Sequence changes in a minibinder against a DUF2591 domain-containing protein

The target is a DUF2591 domain-containing protein from Gammaproteobacteria.

Target sequence: MAAYNLHIKRENEILDSEWLAICAQDKTLSVQHVAIAINPQTGEKIEISTPNSCVWTSPASCNKYYFSYFNGRITFGSDEIQVNKAKEIAKLLRAKVVGDEGEEY

Starting binder: QPPRRRLHFVLDDDGDFYPAFDDGEPFPGALADELQVRLAAFRRARRRDPDTPVPALFLLELARRAGYVIEFQ

In silico complex, binder last:
Amino acid sequence: MAAYNLHIKRENEILDSEWLAICAQDKTLSVQHVAIAINPQTGEKIEISTPNSCVWTSPASCNKYYFSYFNGRITFGSDEIQVNKAKEIAKLLRAKVVGDEGEEY
Amino acid sequence: QPPRRRLHFVLDDDGDFYPAFDDGEPFPGALADELQVRLAAFRRARRRDPDTPVPALFLLELARRAGYVIEFQ
Repeated sequence: MAAYNLHIKRENEILDSEWLAICAQDKTLSVQHVAIAINPQTGEKIEISTPNSCVWTSPASCNKYYFSYFNGRITFGSDEIQVNKAKEIAKLLRAKVVGDEGEEY
Repeated sequence: QPPRRRLHFVLDDDGDFYPAFDDGEPFPGALADELQVRLAAFRRARRRDPDTPVPALFLLELARRAGYVIEFQ
């Protein structure tokens, strides 16, 4: 869990407008500024603040993956399918996909 | 129907931030050890540089570990 995070990162910070433009132009991406979570034990629904985050729906599996934009970089988990999508996004941004220790993917 | 509570990061008087609901209630329950380590690291980084990012992905993982199921919509 603690080693799951990867980042789309470049030397100049990625602007939120650049990120939102990518999300708007890609039909597999859907911006979600607020997520909804349900406690299955109580039925309670809560909102979770996720400003400028985006849900990617994999065309191959229909599985959904979260990209979290924050302050010039985009953070996500390390599922291999999501890494491939992250590399596509990184190319559009002239950025790289790196791990927490700087290792390039 | 009452309004849904919103989980977000809140700053305390010392500049440390923590997950809380917008009604002021702290997020309940014990954090898993690895999340506590990550939160402590974010707090240390923010004390040195208040602009240090804390990604929303942490809140999603916190909720999932507390038993919430995320709806993708």

All structures here, and the effects of each sequence change, come from computational prediction and have not been measured.

1. The first step makes P55A, L60E and V69L in the starting binder. P55 grazes target S68, F70 and T75, L60 rests against target I48, T50 and Y66, and loop residue V69 touches target P40 while its backbone hydrogen-bonds to that of I38. The variant is predicted to bind far worse and is dropped. It has no reliable modelled placement, but L60E is a plausible cause, since it puts a charge against a largely nonpolar patch.

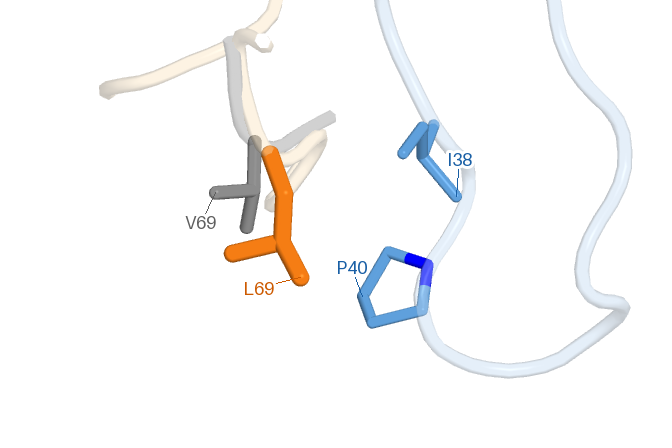
Binder V69L near target I38 and P40, with the old side chain in gray, the new one in orange and target residues in blue. The close-ups each come from a single predicted structure, whose polar contacts are dashed; the text counts only contacts that most of the models share.

2. Next come H8F, E61L and E71L. H8 brushes target S49, and E61 has no consistent partner. E71 lies against target I36 and I38, with a backbone hydrogen bond to I36 and a salt bridge to K45. The set is predicted to be harmless but no improvement, so the starting design stays. L71 keeps everything except the salt bridge, while F8 and L61 make no lasting contact. This suggests that position 71 can do without its charge.

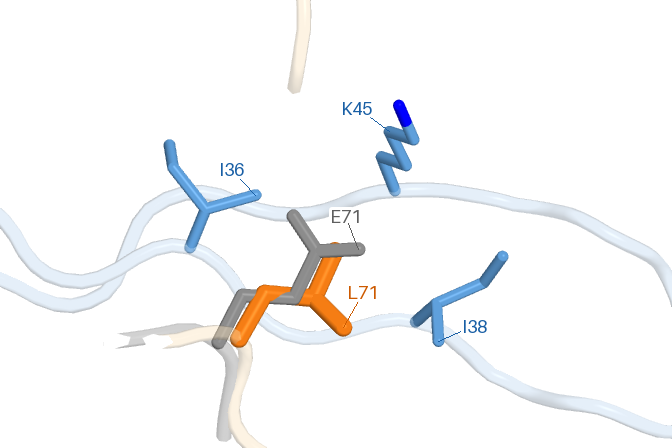
Binder E71L beside target I36, I38 and K45.

3. P53Y, V54I and Y68K all fall in binder loops. P53 and, more lightly, V54 touch target F70. Y68 covers target A37, I38, N39 and I46 and hydrogen-bonds to E44. These mutations are predicted to be very harmful and are discarded. The complex is too uncertain to read, though lysine is probably a poor substitute for a ring on this mostly hydrophobic surface.

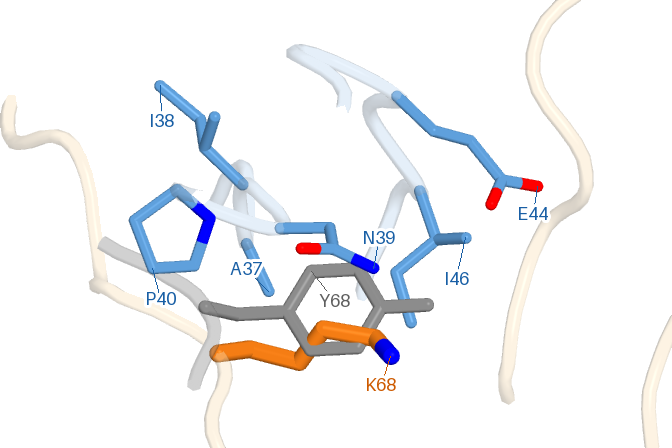
Binder Y68K with target A37, I38, N39, P40, E44 and I46.

4. This step pairs V54A with Y68F, shortening the valine near target F70 and removing the hydroxyl that bonds to target E44. The result is predicted to bind far better and becomes the best design so far. F68 keeps the ring's neighbours and touches E44 without a hydrogen bond, A54 settles against target T75, and binder D51 gains a further hydrogen bond to target N71. Binder R5 loses its salt bridge to target E44. Phenylalanine may suit the nonpolar site better, or alanine may let its loop sit closer; the two effects cannot be separated.

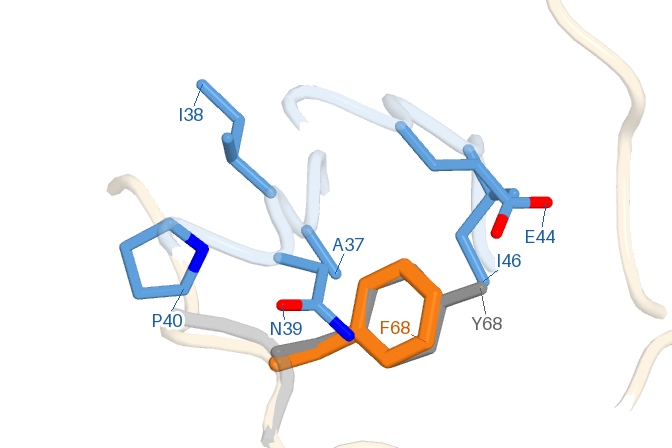
Binder Y68F among target A37, I38, N39, P40, E44 and I46.

5. With A54 and F68 carried forward, the mutations are L7H, A56E and F72P. L7, in the binder's first strand, pairs its backbone with target E47 and S49 and leans on I48. A56 meets target T50, and F72 meets target V55, K64 and Y66. Predicted binding is far worse, and the set is rejected. No dependable structure emerges, although added polarity at positions 7 and 56 could disrupt the packing around target I48 and T50.

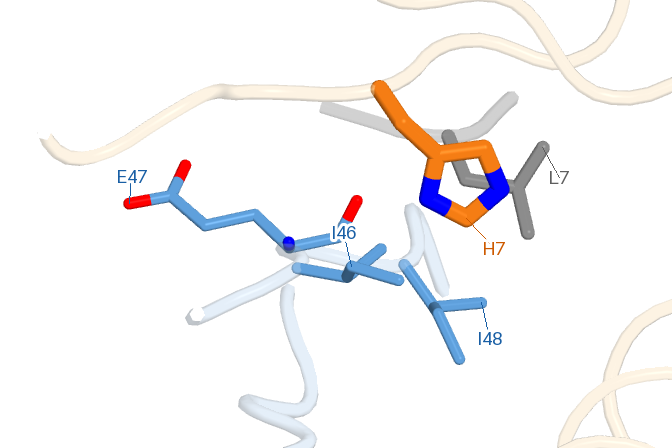
Binder L7H next to target I46, E47 and I48.

6. R5E, H8E and L57T follow. R5 shares a backbone hydrogen bond with target E47, H8 skims target S49, and L57, in the second helix, sits against target S68, T75 and F76. The combination is predicted to be very harmful and is not kept. E5 and E8 retain the old contacts, but T57 only grazes target N5, S68 and T75. Lost hydrophobic bulk is a likely cost, and the new acids may also repel target E47.

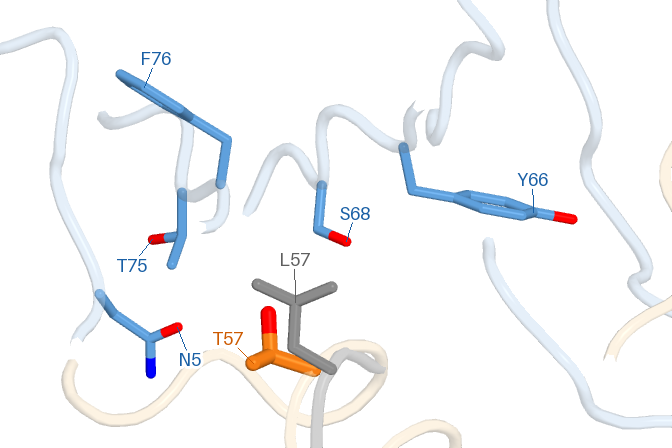
Binder L57T with target N5, Y66, S68, T75 and F76.

7. F21Y and F68W alter two rings that both touch target I46, with F68 also covering target A37, I38, N39 and E44. The pair is predicted to bind far worse, so both phenylalanines stay. Y21 and W68 keep the same partners, while binder R4 gains target I36 and binder R6 loses target V34. The contacts do not explain so large a drop.

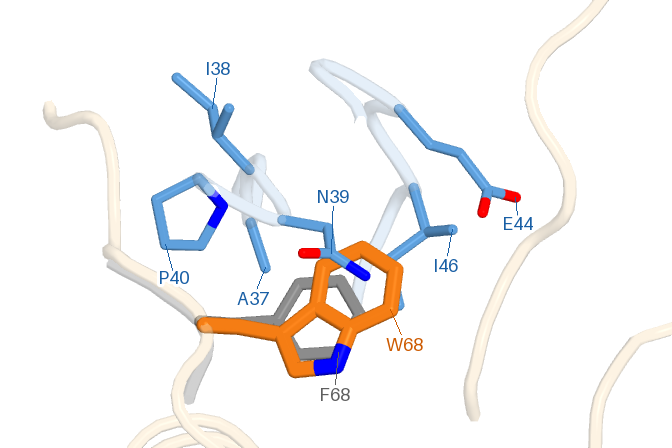
Binder F68W against target A37, I38, N39, P40, E44 and I46.

8. Here the mutations are L7R, A63L and I70Q. L7 pairs with the target strand at E47 and S49, A63 just reaches target I48, and I70 lies loosely along target A35 to A37, I48 and Y66. The prediction is for far worse binding, and none is retained. The binder shifts: R7 forms a salt bridge with target E44, L63 meets target I46, and the backbone bonds from binder positions 5 and 7 disappear. The new charge pair seems a poor trade for strand pairing.

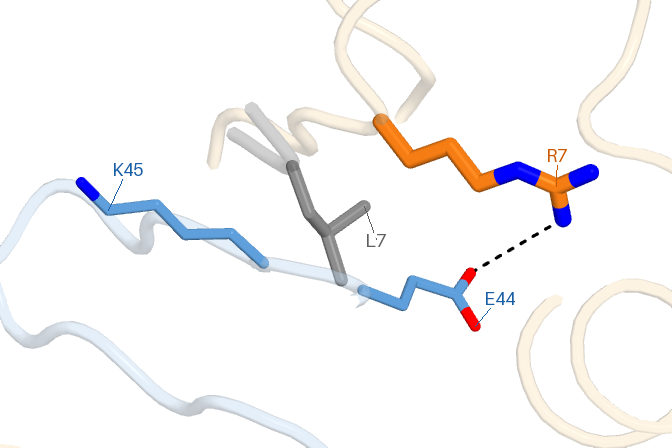
Binder L7R near target E44 and K45, with the old binder laid onto the new pose.

9. P55I and G67Y change a helix proline that rests on target F70 and a loop glycine at the fringe of target I38, N39 and P40. Together they are predicted to be very harmful and are set aside. The binder cannot be placed with confidence. Proline and glycine both have unusual backbone preferences, so replacing either might distort the local shape.

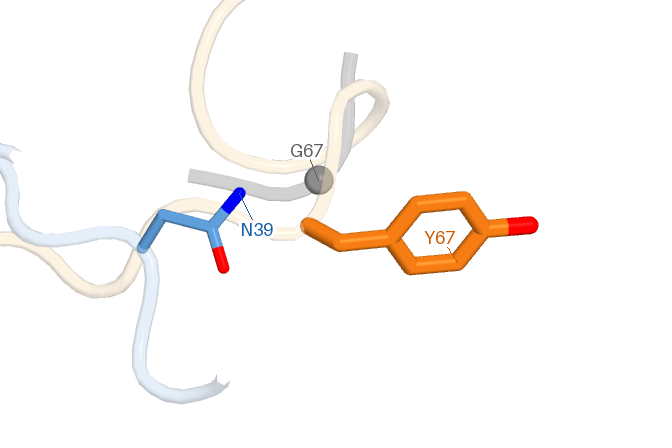
Binder G67Y beside target N39.

10. This step combines R4T, D16R and R65G. Loop residue R4 forms a salt bridge with target E47 but also presses against the like-charged K45, whereas D16 and R65 have no regular target partner. The set is predicted to be helpful, and all three mutations enter the best design so far. T4 lies along target K45, I46 and E47, and the other two positions still make no consistent contact. Relief of charge repulsion is a reasonable guess, though R16 or G65 could contribute indirectly.

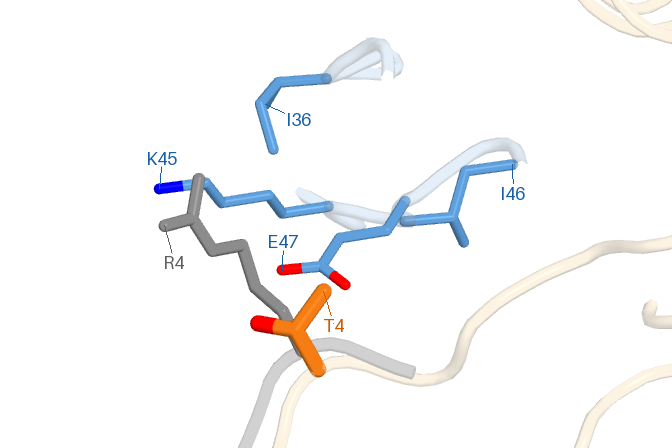
Binder R4T with target I36, K45, I46 and E47.

11. R6A and A56L are made on that new background. R6 touches target V34 and S49 and forms a salt bridge with E47, while A56 sits against target T50. Predicted binding is about the same, and neither is adopted. A6 keeps only a faint contact with E47, and L56 reaches target P51 as well as T50. The arginine may be dispensable, or the extra leucine packing may offset its loss.

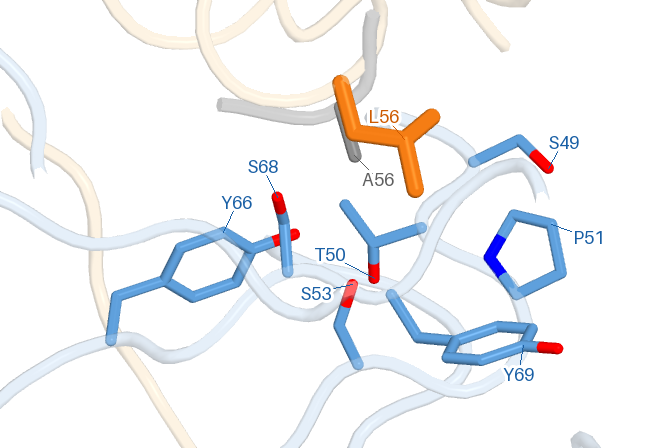
Binder A56L among target residues including S49, T50, P51 and S68.

12. L59M and F72P replace a helix residue on target I48 and a loop residue on target V55, K64 and Y66. They are predicted to be harmless, without any gain, so the best design so far stands. M59 still meets I48, and P72 keeps V55 and K64 but loses Y66. Methionine appears to be an adequate hydrophobic substitute. The tolerance of proline here also points toward L7H or A56E as the trouble in step 5.

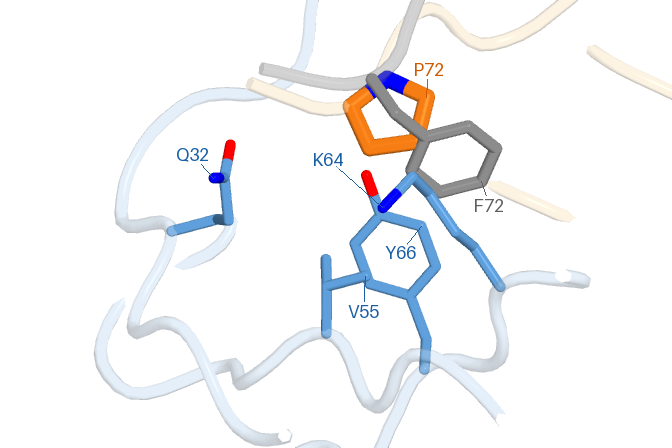
Binder F72P near target Q32, V55, K64 and Y66.

13. Next are T4D, L59H and V69W. T4 runs along target K45 to E47, L59 touches target I48, and V69 holds target I38 by a backbone bond while contacting P40. The variant is predicted to bind far worse and is dropped. It docks differently, with D4 disengaged, H59 taking over the backbone bond to I38, and W69 on P40. A polar residue facing I48, or the bulk of tryptophan, may disfavor the earlier arrangement.

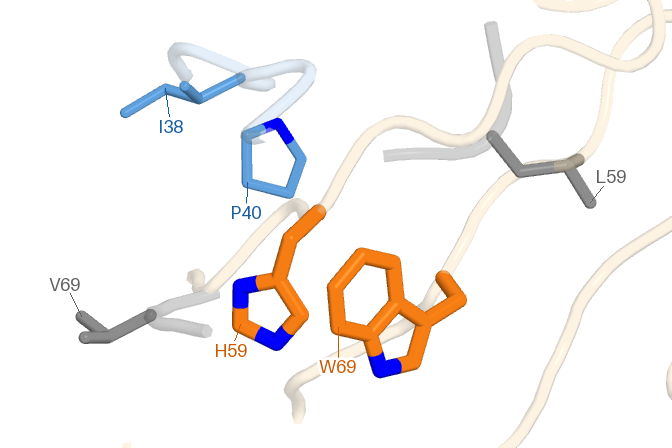
Binder V69W and L59H near target I38 and P40, with the old binder overlaid on the new pose.

14. P28D and E71Y affect two binder loops. P28 is in slight contact with target E44, and E71 rests on target I36 and I38. This pair is predicted to be harmful and is left behind. D28 has no stable partner, and Y71 keeps the I38 contact and the backbone bond to I36 but no longer packs against I36. The ring may fit less well than the leucine of step 2, or an acid near target E44 may be unfavorable.

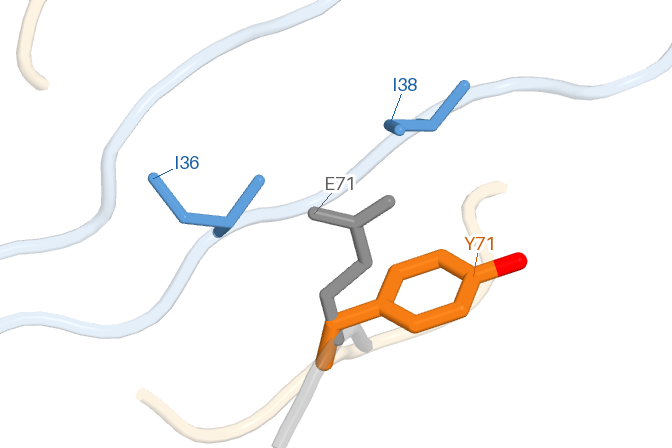
Binder E71Y beside target I36 and I38.

15. The mutations now are L7K, P50H and E71M. L7 makes backbone bonds to target E47 and S49, P50 brushes target F70 and N71, and E71 lies on target I36 and I38. Binding is predicted to be far worse, so the set is rejected. M71 preserves its contacts and H50 disengages, while K7 loses the S49 bond and binder R5 loses its bond to target E47. As in step 8, a positive residue at position 7 accompanies frayed strand pairing, making it the leading suspect.

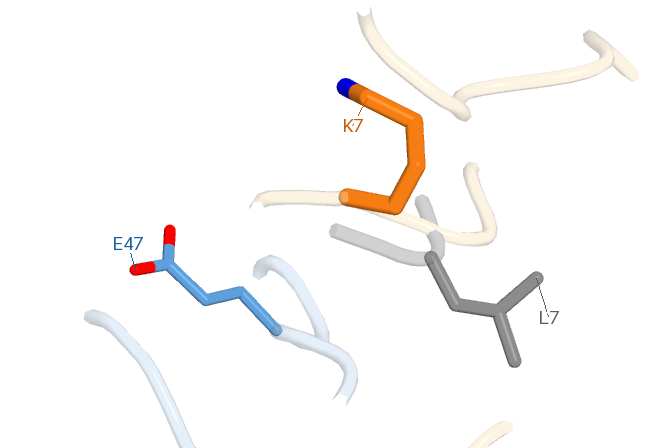
Binder L7K near target E47, with the old binder superimposed on the new pose.

16. D51E and A66M come together. D51 hydrogen-bonds to target N71 and forms a salt bridge with R73, and A66 only skims target N39. The two are predicted to be very harmful and are not carried forward. E51 loses both partners despite keeping the charge, while M66 gains a backbone hydrogen bond with N39. The polar site may need aspartate's shorter reach, although the larger residue at position 66 could share the blame.

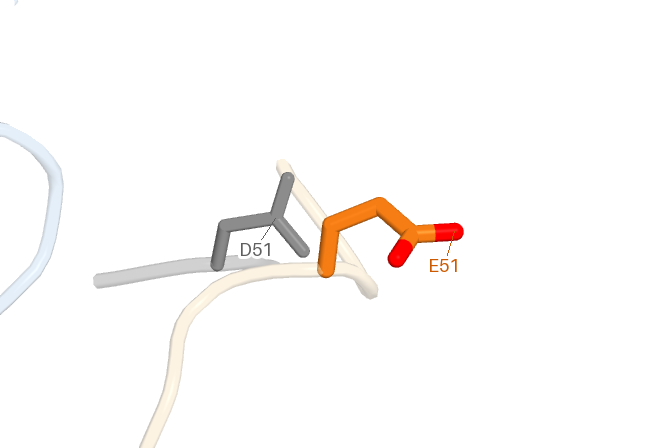
Binder D51E, with the old binder laid onto the new pose and no target residue close enough to draw.

17. This step makes T4I, P55G and F68Y. T4 contacts target K45 to E47, P55 leans on target F70, and F68 occupies the patch around target A37 and I46. The design is predicted to bind far worse and is discarded. I4 keeps its neighbours, G55 loses F70, and Y68 regains the hydrogen bond to target E44. The binder also shifts, breaking the bond from its L7 to target S49. This fits a preference for phenylalanine at position 68, but glycine could equally loosen the helix.

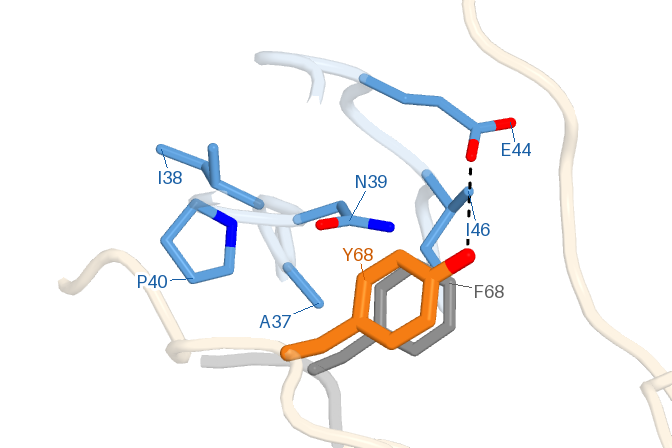
Binder F68Y with target A37, I38, N39, P40, E44 and I46.

18. F17M, A63F and V69M are tried together. F17, in the second strand, has no persistent target contact, A63 grazes target I48, and V69 touches target P40. They are predicted to be very harmful, leaving the best design so far unchanged. M17 reaches target F70, F63 spreads over target A37, I46 and I48, and M69 keeps its backbone bond to target I38 but loses P40. Binder L60 loses target I48 and T50, which suggests that the new ring crowds out existing packing.

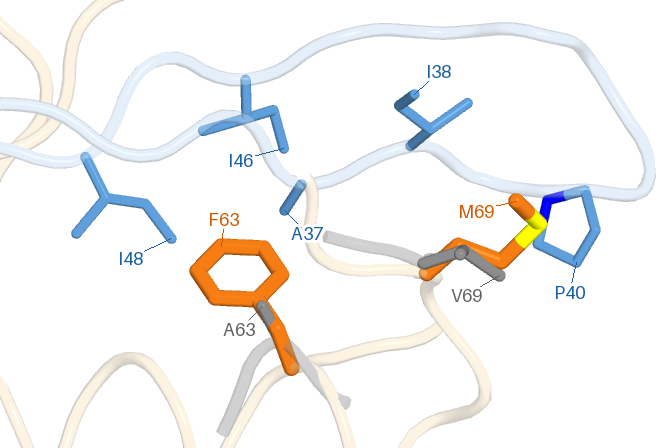
Binder V69M and A63F with target A37, I38, P40, I46 and I48.

The best design overall is the one from step 10. It carries R4T, D16R, V54A, R65G and Y68F, has a confidently modelled interface, and is predicted to bind far better than the start.

Final binder: QPPTRRLHFVLDDDGRFYPAFDDGEPFPGALADELQVRLAAFRRARRRDPDTPAPALFLLELARGAGFVIEFQ

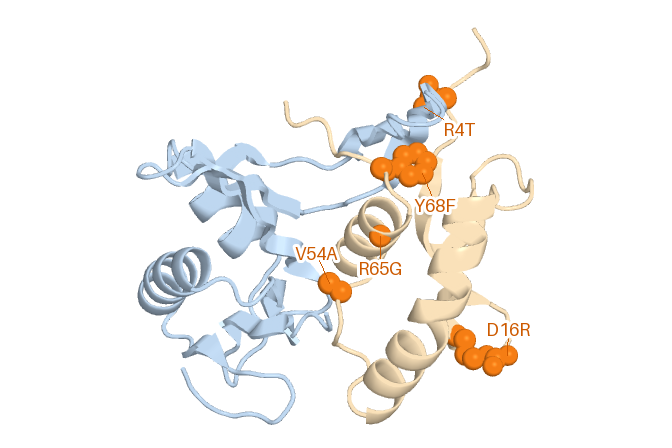
The whole final complex, with the target in pale blue, the binder in pale orange and side chains that differ from the start as orange spheres.

The predictions favor a binder that pairs its backbone with the target's strands, using binder positions 5 and 7 against target E47 and S49, and binder positions 69 and 71 against target I38 and I36. Around these they favor hydrophobic side chains: leucine at 7, leucine at 57 on target T75 and F76, leucine or methionine at 59 and leucine at 60 on target I48, and phenylalanines at 21 and 68 around target I46. The best design also has a neutral threonine at 4 beside target K45, a short acid at 51 for target N71 and R73, alanine at 54 on target T75, and proline at 55 on target F70. Binder positions 6, 56, 71 and 72 accept some substitutions.

Because every step changes several residues, what to avoid is an inference. The predictions disfavor variants with polar or charged residues at binder positions 7, 57, 59 or 60, larger side chains at 63, 66, 67 or 69, or replacements for binder D51, P55 or F68. New contacts appear to be worth little when they cost the strand pairing or the helix's hydrophobic packing.